# Minibinder variants against metalloproteinase inhibitor 2

The target is metalloproteinase inhibitor 2 from Oncorhynchus.

Target sequence: MTRYVSSCFITLFVLFLWRVEDIADACKCSPPHPQKAFCDAEIVIRAKVVGKKAVSNAIKYDIQQIKMFKCPDQVIHAIFTAPSPAACGVTLDLNKEYLFTGKLETGRMYVTLCGYNPPWEDLSAAQKNSLTHRYQSGCDCKIIHCTSLPCPISTTDACLWMDWGTNNSQNLACIKSNGSCAWK

Starting binder sequence: GVTQIIAEIYAEFKRIARLMDAGERREALRRARATLRRAQRGLRRYGAPLRIRENFKMFIAQAEFDVREAEN

A model of the two together, with the target as the first chain:
Amino acid sequence: MTRYVSSCFITLFVLFLWRVEDIADACKCSPPHPQKAFCDAEIVIRAKVVGKKAVSNAIKYDIQQIKMFKCPDQVIHAIFTAPSPAACGVTLDLNKEYLFTGKLETGRMYVTLCGYNPPWEDLSAAQKNSLTHRYQSGCDCKIIHCTSLPCPISTTDACLWMDWGTNNSQNLACIKSNGSCAWK
Amino acid sequence: GVTQIIAEIYAEFKRIARLMDAGERREALRRARATLRRAQRGLRRYGAPLRIRENFKMFIAQAEFDVREAEN
Repeated sequence: MTRYVSSCFITLFVLFLWRVEDIADACKCSPPHPQKAFCDAEIVIRAKVVGKKAVSNAIKYDIQQIKMFKCPDQVIHAIFTAPSPAACGVTLDLNKEYLFTGKLETGRMYVTLCGYNPPWEDLSAAQKNSLTHRYQSGCDCKIIHCTSLPCPISTTDACLWMDWGTNNSQNLACIKSNGSCAWK
Repeated sequence: GVTQIIAEIYAEFKRIARLMDAGERREALRRARATLRRAQRGLRRYGAPLRIRENFKMFIAQAEFDVREAEN
């Protein structure tokens, strides 16, 4: 066998790897602060996943709603998400409880990786407490994700959030106090 | 200058996080308390401009949390 056959296979593998890398990161949102996800969401619920079904251009997860934190009074029986993580779809385990943040569109609750949808058991006690009152009371405050220092800011109606530590996101809410926003 | 102080405080928060991950809670606590004091001084000394003030307020909030976490 000649080296020309081996070169052909190597070339095909290299082209394949480049295309995989180009495709693999189509979902390009930064993980939000939990409060920002709460304030941006139309619906925030605690629910248990009880079923999964592929539907046209989506995955339907059947849920048992446990608690509604944000939304008009109604029961949500399913959430809908994109069919893959590359399209910003979430992947959920059956029989597991999650916090869901999403939007209501034509009677369906849609959830994406760009929201905040952790397993309920991964939430800190402070986060669980904040879901009832503190996050909503802080929605008049903007959370600015800092990627450089000094962090650019032009208002006192904001709190600055650093990405590399989870301490703030697990424990603090940005709340207006004495006319300005502060981490509490 | 103030930009250098801000960069140094940022580096301290990264070191505190590494110390907590390594279980070095006593050293993390010592550094978090020192960082809190430094951020408070920075706020008083340089915090007249809004941009600088809000950066130091962010550092104070982070340092206060780090102190509480290391004490527990």

All structures and binding outcomes here are computed predictions, and none has been measured in an assay.

## 1. Arg53→Tyr

Against the starting design, which is the first parent sequence, Arg53→Tyr is predicted to make a far poorer binder. Arg53, on binder helix 3, only grazes target Thr156, yet with tyrosine there the binder cannot be placed reliably on the target. That faint contact does not explain so large a loss. The parent sequence stays.

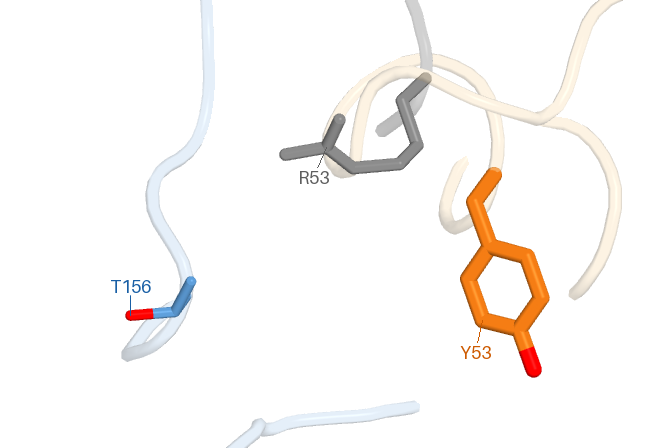
Arg53→Tyr beside target Thr156, with the old side chain in gray, the new one in orange and the target in blue. Throughout, dashed lines are the polar contacts of just the one model drawn; the text follows the consensus of the predictions, so the two can differ.

## 2. Glu54→His and Met58→Gln

Binding is modelled for Glu54→His with Met58→Gln, which together hurt it severely. Both sit on binder helix 3, where Glu54 lies against target Ile153 and Met58 against target Leu160 and Met162. The mutant has no dependable binding geometry. A polar amide plausibly suits that hydrophobic patch less well than methionine, but the histidine may also be responsible. Neither mutation is kept.

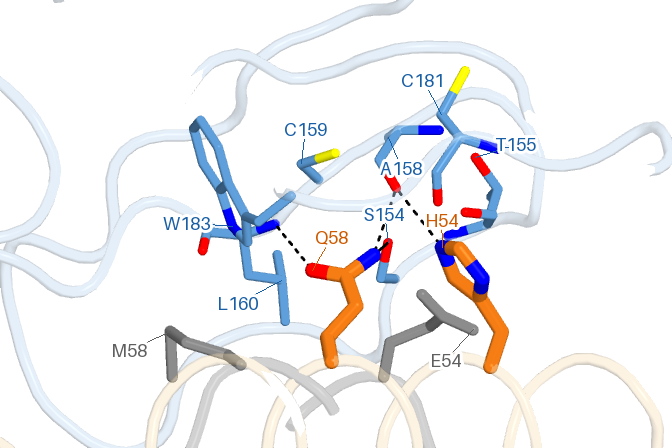
Glu54→His and Met58→Gln, with target residues including Ser154, Thr155, Leu160 and Trp183.

## 3. Ile6→Leu

Computationally, the binder carrying Ile6→Leu binds far more favorably than the parent sequence. Both side chains reach from binder helix 1 to target Leu149 and Pro150. Elsewhere, binder Thr3 now meets target Pro150, binder Tyr10 hydrogen bonds to the backbone of target Asp163, and binder Met58 reaches target Trp161.

Leucine branches farther from the backbone than isoleucine and is more at home in a helix, so it may let helix 1 settle better against this nonpolar loop. The mutant becomes the parent sequence.

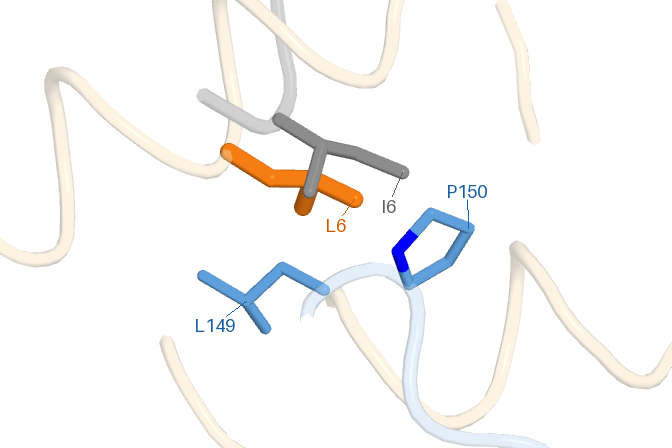
Ile6→Leu with target Leu149 and Pro150.

## 4. Tyr10→Arg and Lys14→Glu

For Tyr10→Arg with Lys14→Glu, predicted binding deteriorates sharply relative to the parent sequence. On binder helix 1, Tyr10 rests against target Leu149, Met162 and Trp164 and bonds to the Asp163 backbone. Arginine retains only Leu149 and Met162. Binder Lys14 brushes target Trp164, whereas glutamate finds no lasting partner, and binder Thr3 loses target Pro150.

A charge beside hydrophobic residues could be costly, as could the charge reversal at position 14, and this pair cannot separate the two. Both mutations are dropped.

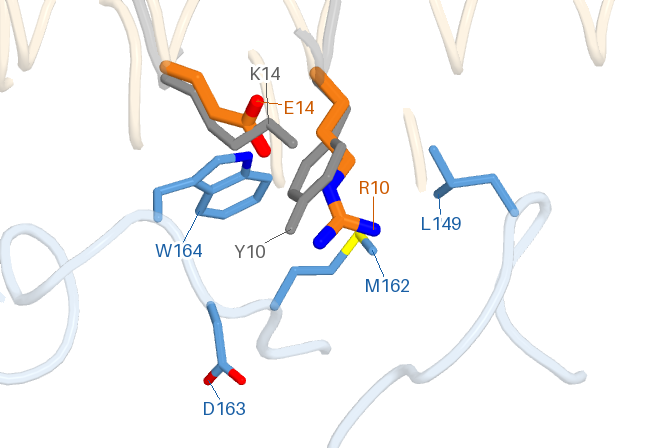
Tyr10→Arg and Lys14→Glu with target Leu149, Met162, Asp163 and Trp164.

## 5. Lys57→Gln

Lys57→Gln is expected to impair binding greatly compared with the parent sequence. Lys57, on binder helix 3, makes only glancing contact with target Ser180, but the glutamine mutant has no trustworthy placement on the target. Losing the positive charge may matter, although the contacts do not show why. Lysine stays.

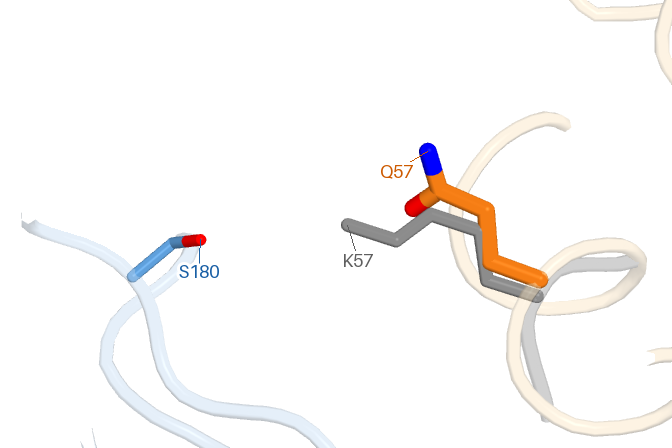
Lys57→Gln near target Ser180, with the mutant laid onto the parent's pose.

## 6. Glu54→Trp

Against the parent sequence, Glu54→Trp is predicted to leave a much poorer binder. Glu54 on binder helix 3 leans on target Ile153, and with tryptophan no convincing complex emerges. The site may need an acidic side chain or lack room for a ring, and either reading fits the earlier mutant containing His54. Glutamate is retained.

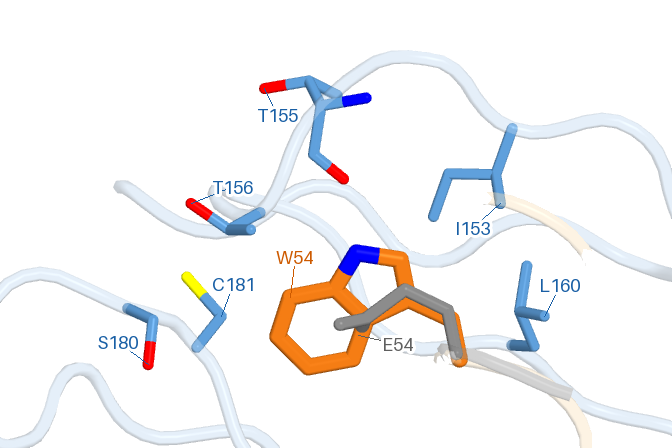
Glu54→Trp laid onto the parent's pose, with target residues including Ile153, Thr155, Thr156 and Leu160.

## 7. Arg51→Thr

Binding is modelled for Arg51→Thr, which helps it relative to the parent sequence. Arg51 on binder helix 3 lies against target Pro152. Threonine exchanges that contact for a hydrogen bond to the backbone of target Ile153. A short hydroxyl side chain suits an exposed loop backbone, though the benefit could equally come from removing the long, charged arginine. The mutation is carried forward.

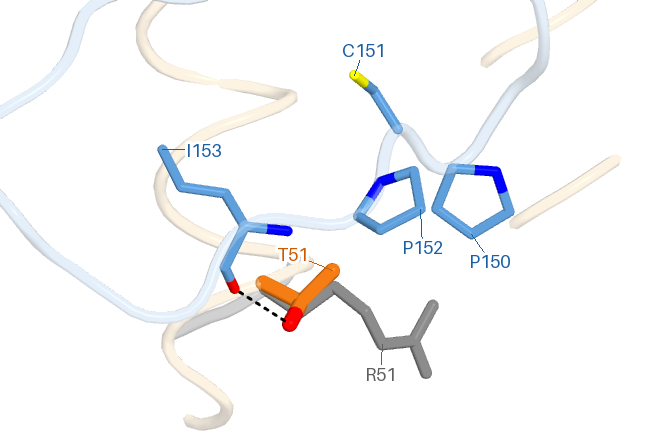
Arg51→Thr with target Pro150, Cys151, Pro152 and Ile153.

## 8. Leu50→Pro

Computationally, the binder carrying Leu50→Pro binds far less favorably than the parent sequence. Leu50 on binder helix 3 lies along the target loop from Ile153 to Thr156. Proline holds no stable contact there, and neighboring binder Thr51 loses its bond to target Ile153. Proline probably lacks the reach to cover this loop and may also distort the local backbone. Leucine stays.

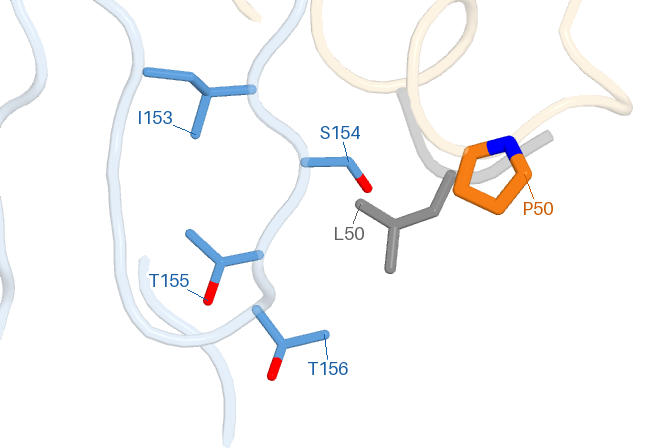
Leu50→Pro with target Ile153, Ser154, Thr155 and Thr156.

## 9. Phe59→Trp and Asp66→His

For Phe59→Trp with Asp66→His, predicted binding deteriorates relative to the parent sequence. Both are on binder helix 3. Phe59 contacts target Leu149 and Trp164, while tryptophan contacts Leu149 and Met162. Binder Asp66 has no regular partner, and histidine just skims target Thr166, which binder Gln62 also now meets.

Binder Tyr10 loses target Leu149 and its bond to Asp163, and binder Met58 loses target Met162. The larger ring may crowd these neighbors, but its effect is not isolated. Neither mutation is kept.

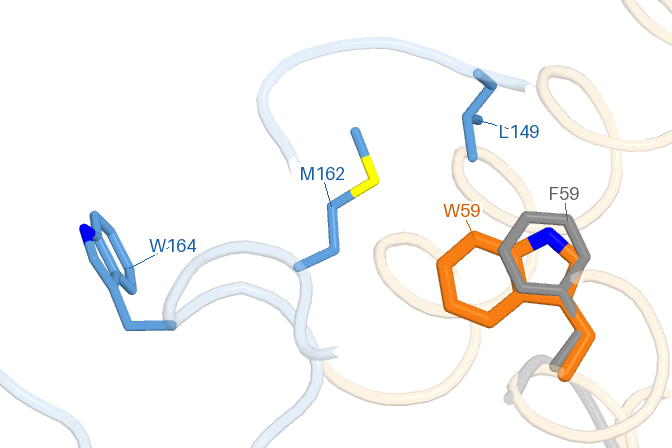
Phe59→Trp with target Leu149, Met162 and Trp164.

## 10. Thr51→Gly

Thr51→Gly is expected to make little difference to binding compared with the parent sequence. Glycine gives up the hydrogen bond to the target Ile153 backbone and only brushes target Cys151 and Ile153. The bond therefore looks dispensable, suggesting that the earlier gain at this position owes more to removing arginine. The parent sequence keeps threonine.

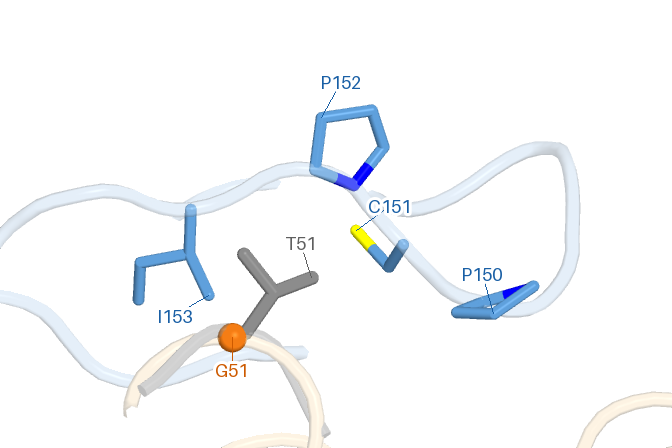
Thr51→Gly with target Pro150, Cys151, Pro152 and Ile153.

## 11. Tyr10→Asn and Thr51→Tyr

Against the parent sequence, Tyr10→Asn with Thr51→Tyr is predicted to leave binding about unchanged. Binder Asn10 keeps target Leu149 and hydrogen bonds to Trp164, but gives up Met162 and the Asp163 bond. Binder Tyr51 replaces threonine's hydrogen bond with packing against target Pro150 and Ile153.

Binder Phe65 gains target Asn167, binder Thr3 and Ile52 lose target Pro150, and binder Gln62 loses its bond to target Trp164. Both mutations may be tolerated, or their effects may cancel. Neither is adopted.

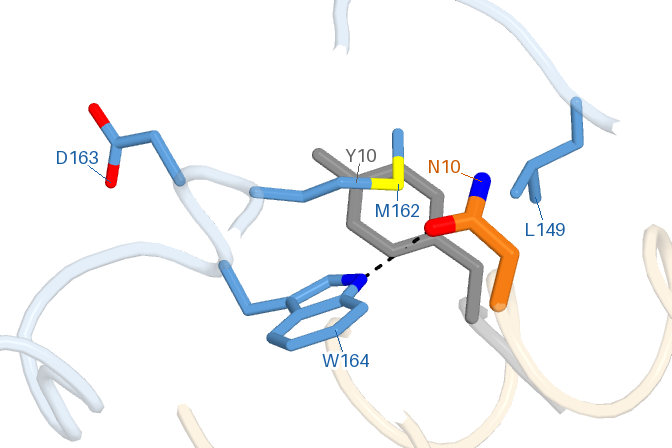
Tyr10→Asn with target Leu149, Met162, Asp163 and Trp164.

## 12. Gln62→Met

Binding is modelled for Gln62→Met, which neither helps nor hurts appreciably. In the parent sequence, Gln62 on binder helix 3 touches and hydrogen bonds to target Trp164. Methionine lies against target Asn168 instead. Binder Tyr10 also loses its bond to target Asp163, and binder Met58 loses target Trp164, so these interactions appear replaceable. The parent sequence is unchanged.

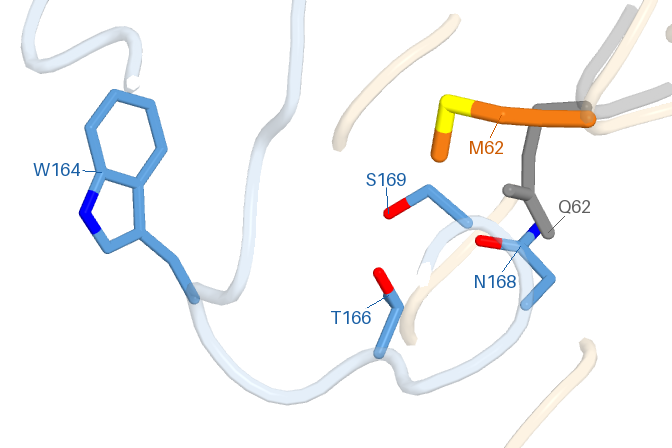
Gln62→Met with target Trp164, Thr166, Asn168 and Ser169.

## 13. Ala61→Arg

Computationally, the binder carrying Ala61→Arg binds much less favorably than the parent sequence. The methyl group of Ala61, on binder helix 3, sits against target Trp183. Arginine loses that contact and only grazes target Ala158 and Cys181. Binder Tyr10 loses its bond to target Asp163, while binder Leu50 and Met58 lose target Ile153 and Trp164, respectively.

Such scattered losses suggest that a long, charged side chain cannot fit against the tryptophan and shifts the whole binder. Alanine stays.

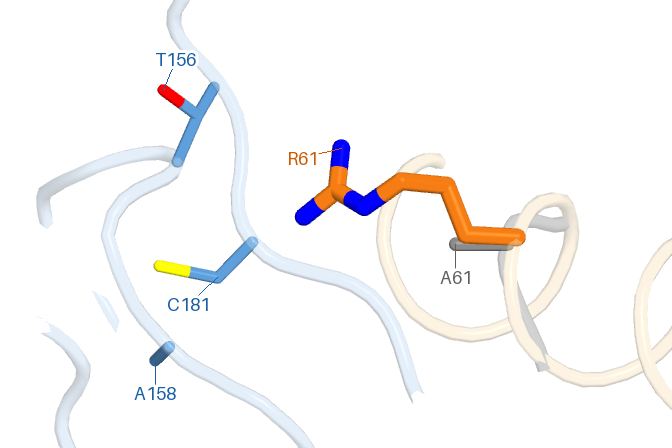
Ala61→Arg with target Thr156, Ala158 and Cys181, with the parent binder laid onto the mutant's pose.

## 14. Lys57→Arg

For Lys57→Arg, predicted binding deteriorates relative to the parent sequence. Binder Lys57 lightly touches target Ser180 and Cys181, and arginine adds only an equally faint contact with target Ala182. These contacts do not account for the decline. Since glutamine also fares badly here, positive charge alone seems insufficient and lysine's shape may matter too. The mutation is dropped.

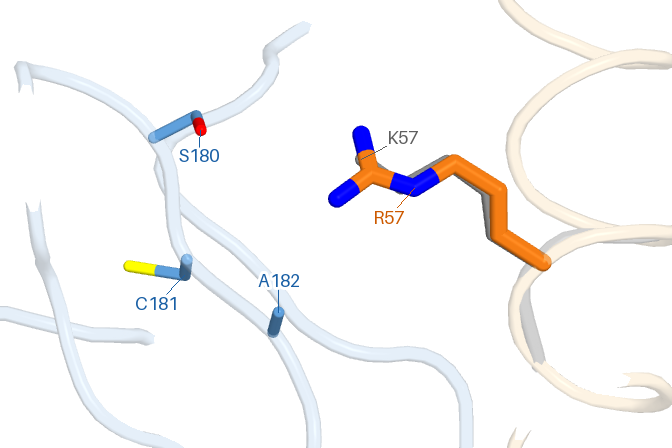
Lys57→Arg with target Ser180, Cys181 and Ala182.

## 15. Tyr10→Thr and Gln62→Met

Tyr10→Thr with Gln62→Met is expected to make little difference to binding compared with the parent sequence. Binder Thr10 keeps target Met162 and Trp164 but loses Leu149 and the Asp163 bond. Binder Met62 leaves target Trp164 for Met162 and Asn168, bonding to the latter through its own backbone. Binder Phe13, Met58 and Phe59 all lose target Trp164, while Phe59 gains target Met162.

Because Gln62→Met is roughly neutral alone, position 10 appears not to require an aromatic ring. Neither mutation is carried forward.

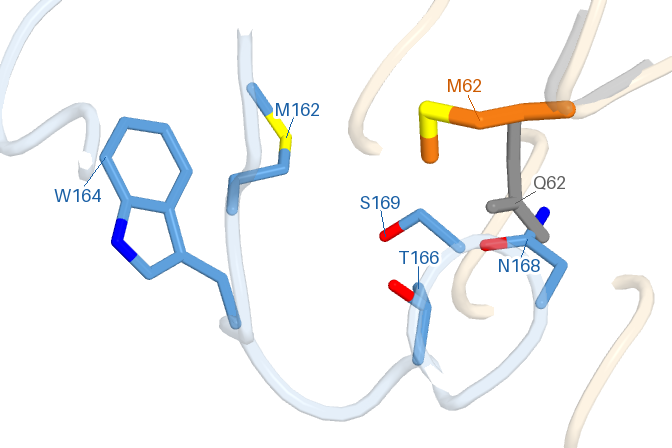
Gln62→Met with target Met162, Trp164, Thr166, Asn168 and Ser169.

## 16. Gln62→Pro and Asp66→Arg

Against the parent sequence, Gln62→Pro with Asp66→Arg is predicted to make a better binder. On binder helix 3, Pro62 trades glutamine's contacts with target Trp164 for nonpolar packing against target Leu172. Where Asp66 has no lasting contact, Arg66 hydrogen bonds to the backbone of target Gly165 and lies against Asn167.

Binder Phe13 moves from target Trp164 to Gly165 and Thr166, and binder Ala61 gains target Leu172. Binder Tyr10 loses target Leu149, and binder Met58 loses target Trp161.

Arginine's length plausibly brings the loop backbone within reach, while proline, usually disruptive in a helix, may adjust how this end of the helix sits. Neither can be credited alone. Both enter the parent sequence.

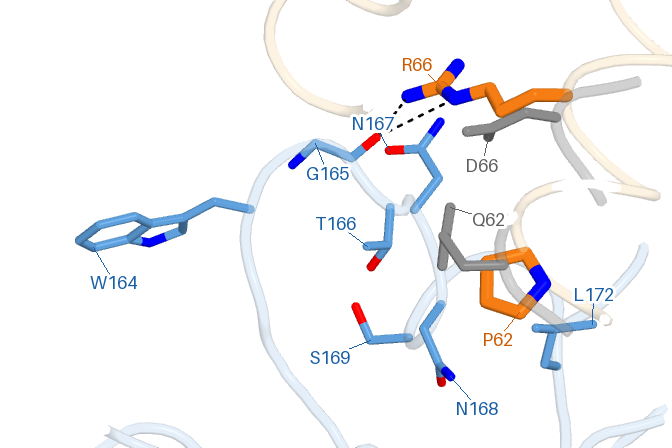
Gln62→Pro and Asp66→Arg, with target residues including Trp164, Gly165, Asn167 and Leu172.

## 17. Ala17→Lys and Asn55→Ser

Binding is modelled for Ala17→Lys with Asn55→Ser, which together hurt it relative to the parent sequence. Ala17 on binder helix 1 skims target Gly165, whereas lysine has no consistent partner. On binder helix 3, Ser55 preserves asparagine's contact with target Pro150 and its bond to the Cys151 backbone, but loses the packing against Cys151.

Binder Thr51 loses its bond to target Ile153 and binder Ala61 loses target Leu172, although binder Met58 regains target Trp161. Serine may fill the site less well, but the lysine could also contribute. Both are dropped.

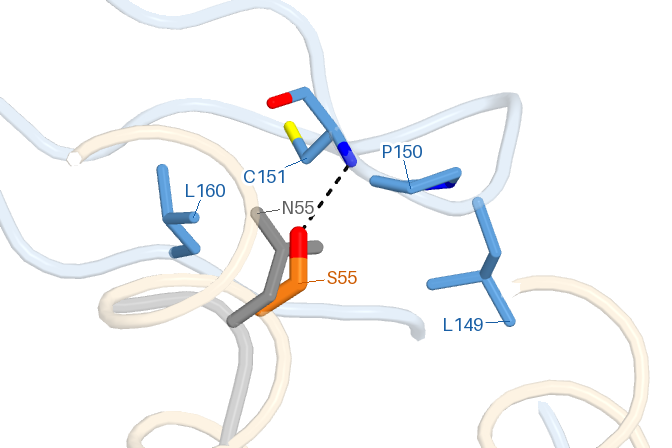
Asn55→Ser with target Leu149, Pro150, Cys151 and Leu160.

## Final design and what the target wants

The best design in the series carries Ile6→Leu, Arg51→Thr, Gln62→Pro and Asp66→Arg. It is predicted to bind far better than the starting design, with a confidently modelled interface.

Final binder sequence: GVTQILAEIYAEFKRIARLMDAGERREALRRARATLRRAQRGLRRYGAPLTIRENFKMFIAPAEFRVREAEN

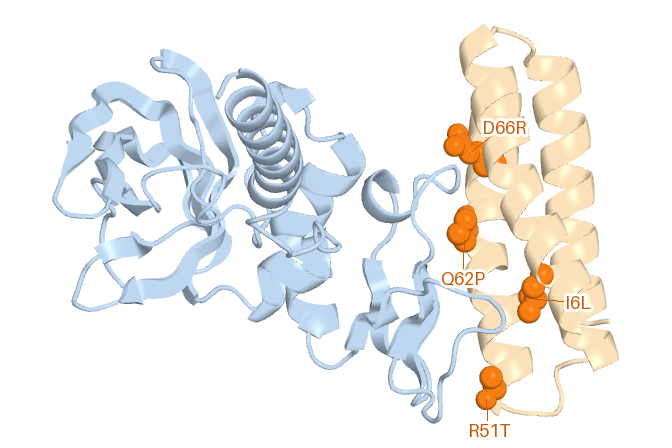
The whole final complex, with the target in pale blue, the binder in pale orange and the side chains that differ from the start as orange spheres.

The predictions favor a largely hydrophobic interface carried by binder helix 3 and supported by helix 1. Binder Leu6 and Phe59 cover target Leu149, binder Leu50 follows the target loop from Ile153 to Thr156, and binder Met58 lies on target Leu160 and Met162. Binder position 61 favors a small side chain, with alanine fitting against target Leu172 and Trp183.

Among polar binder residues, the predictions favor keeping Glu54, Lys57 and Asn55, which bonds to the backbone of target Cys151. Binder Arg66, bonded to the backbone of target Gly165, is favored together with Pro62. The evidence for positions 55, 58, 59 and 66 comes only from paired mutations. Binder positions 10 and 51 seem more permissive, each accepting several uncharged side chains in the combinations tried.

The predictions disfavor isoleucine at binder position 6, proline at 50, arginine at 51 or 61, tyrosine at 53, tryptophan at 54, and glutamine or arginine at 57. They also disfavor the pairs Arg10 with Glu14, His54 with Gln58, Trp59 with His66, and Lys17 with Ser55. Binder Arg53 and Lys57 hardly touch the target, yet the predictions favor leaving both in place.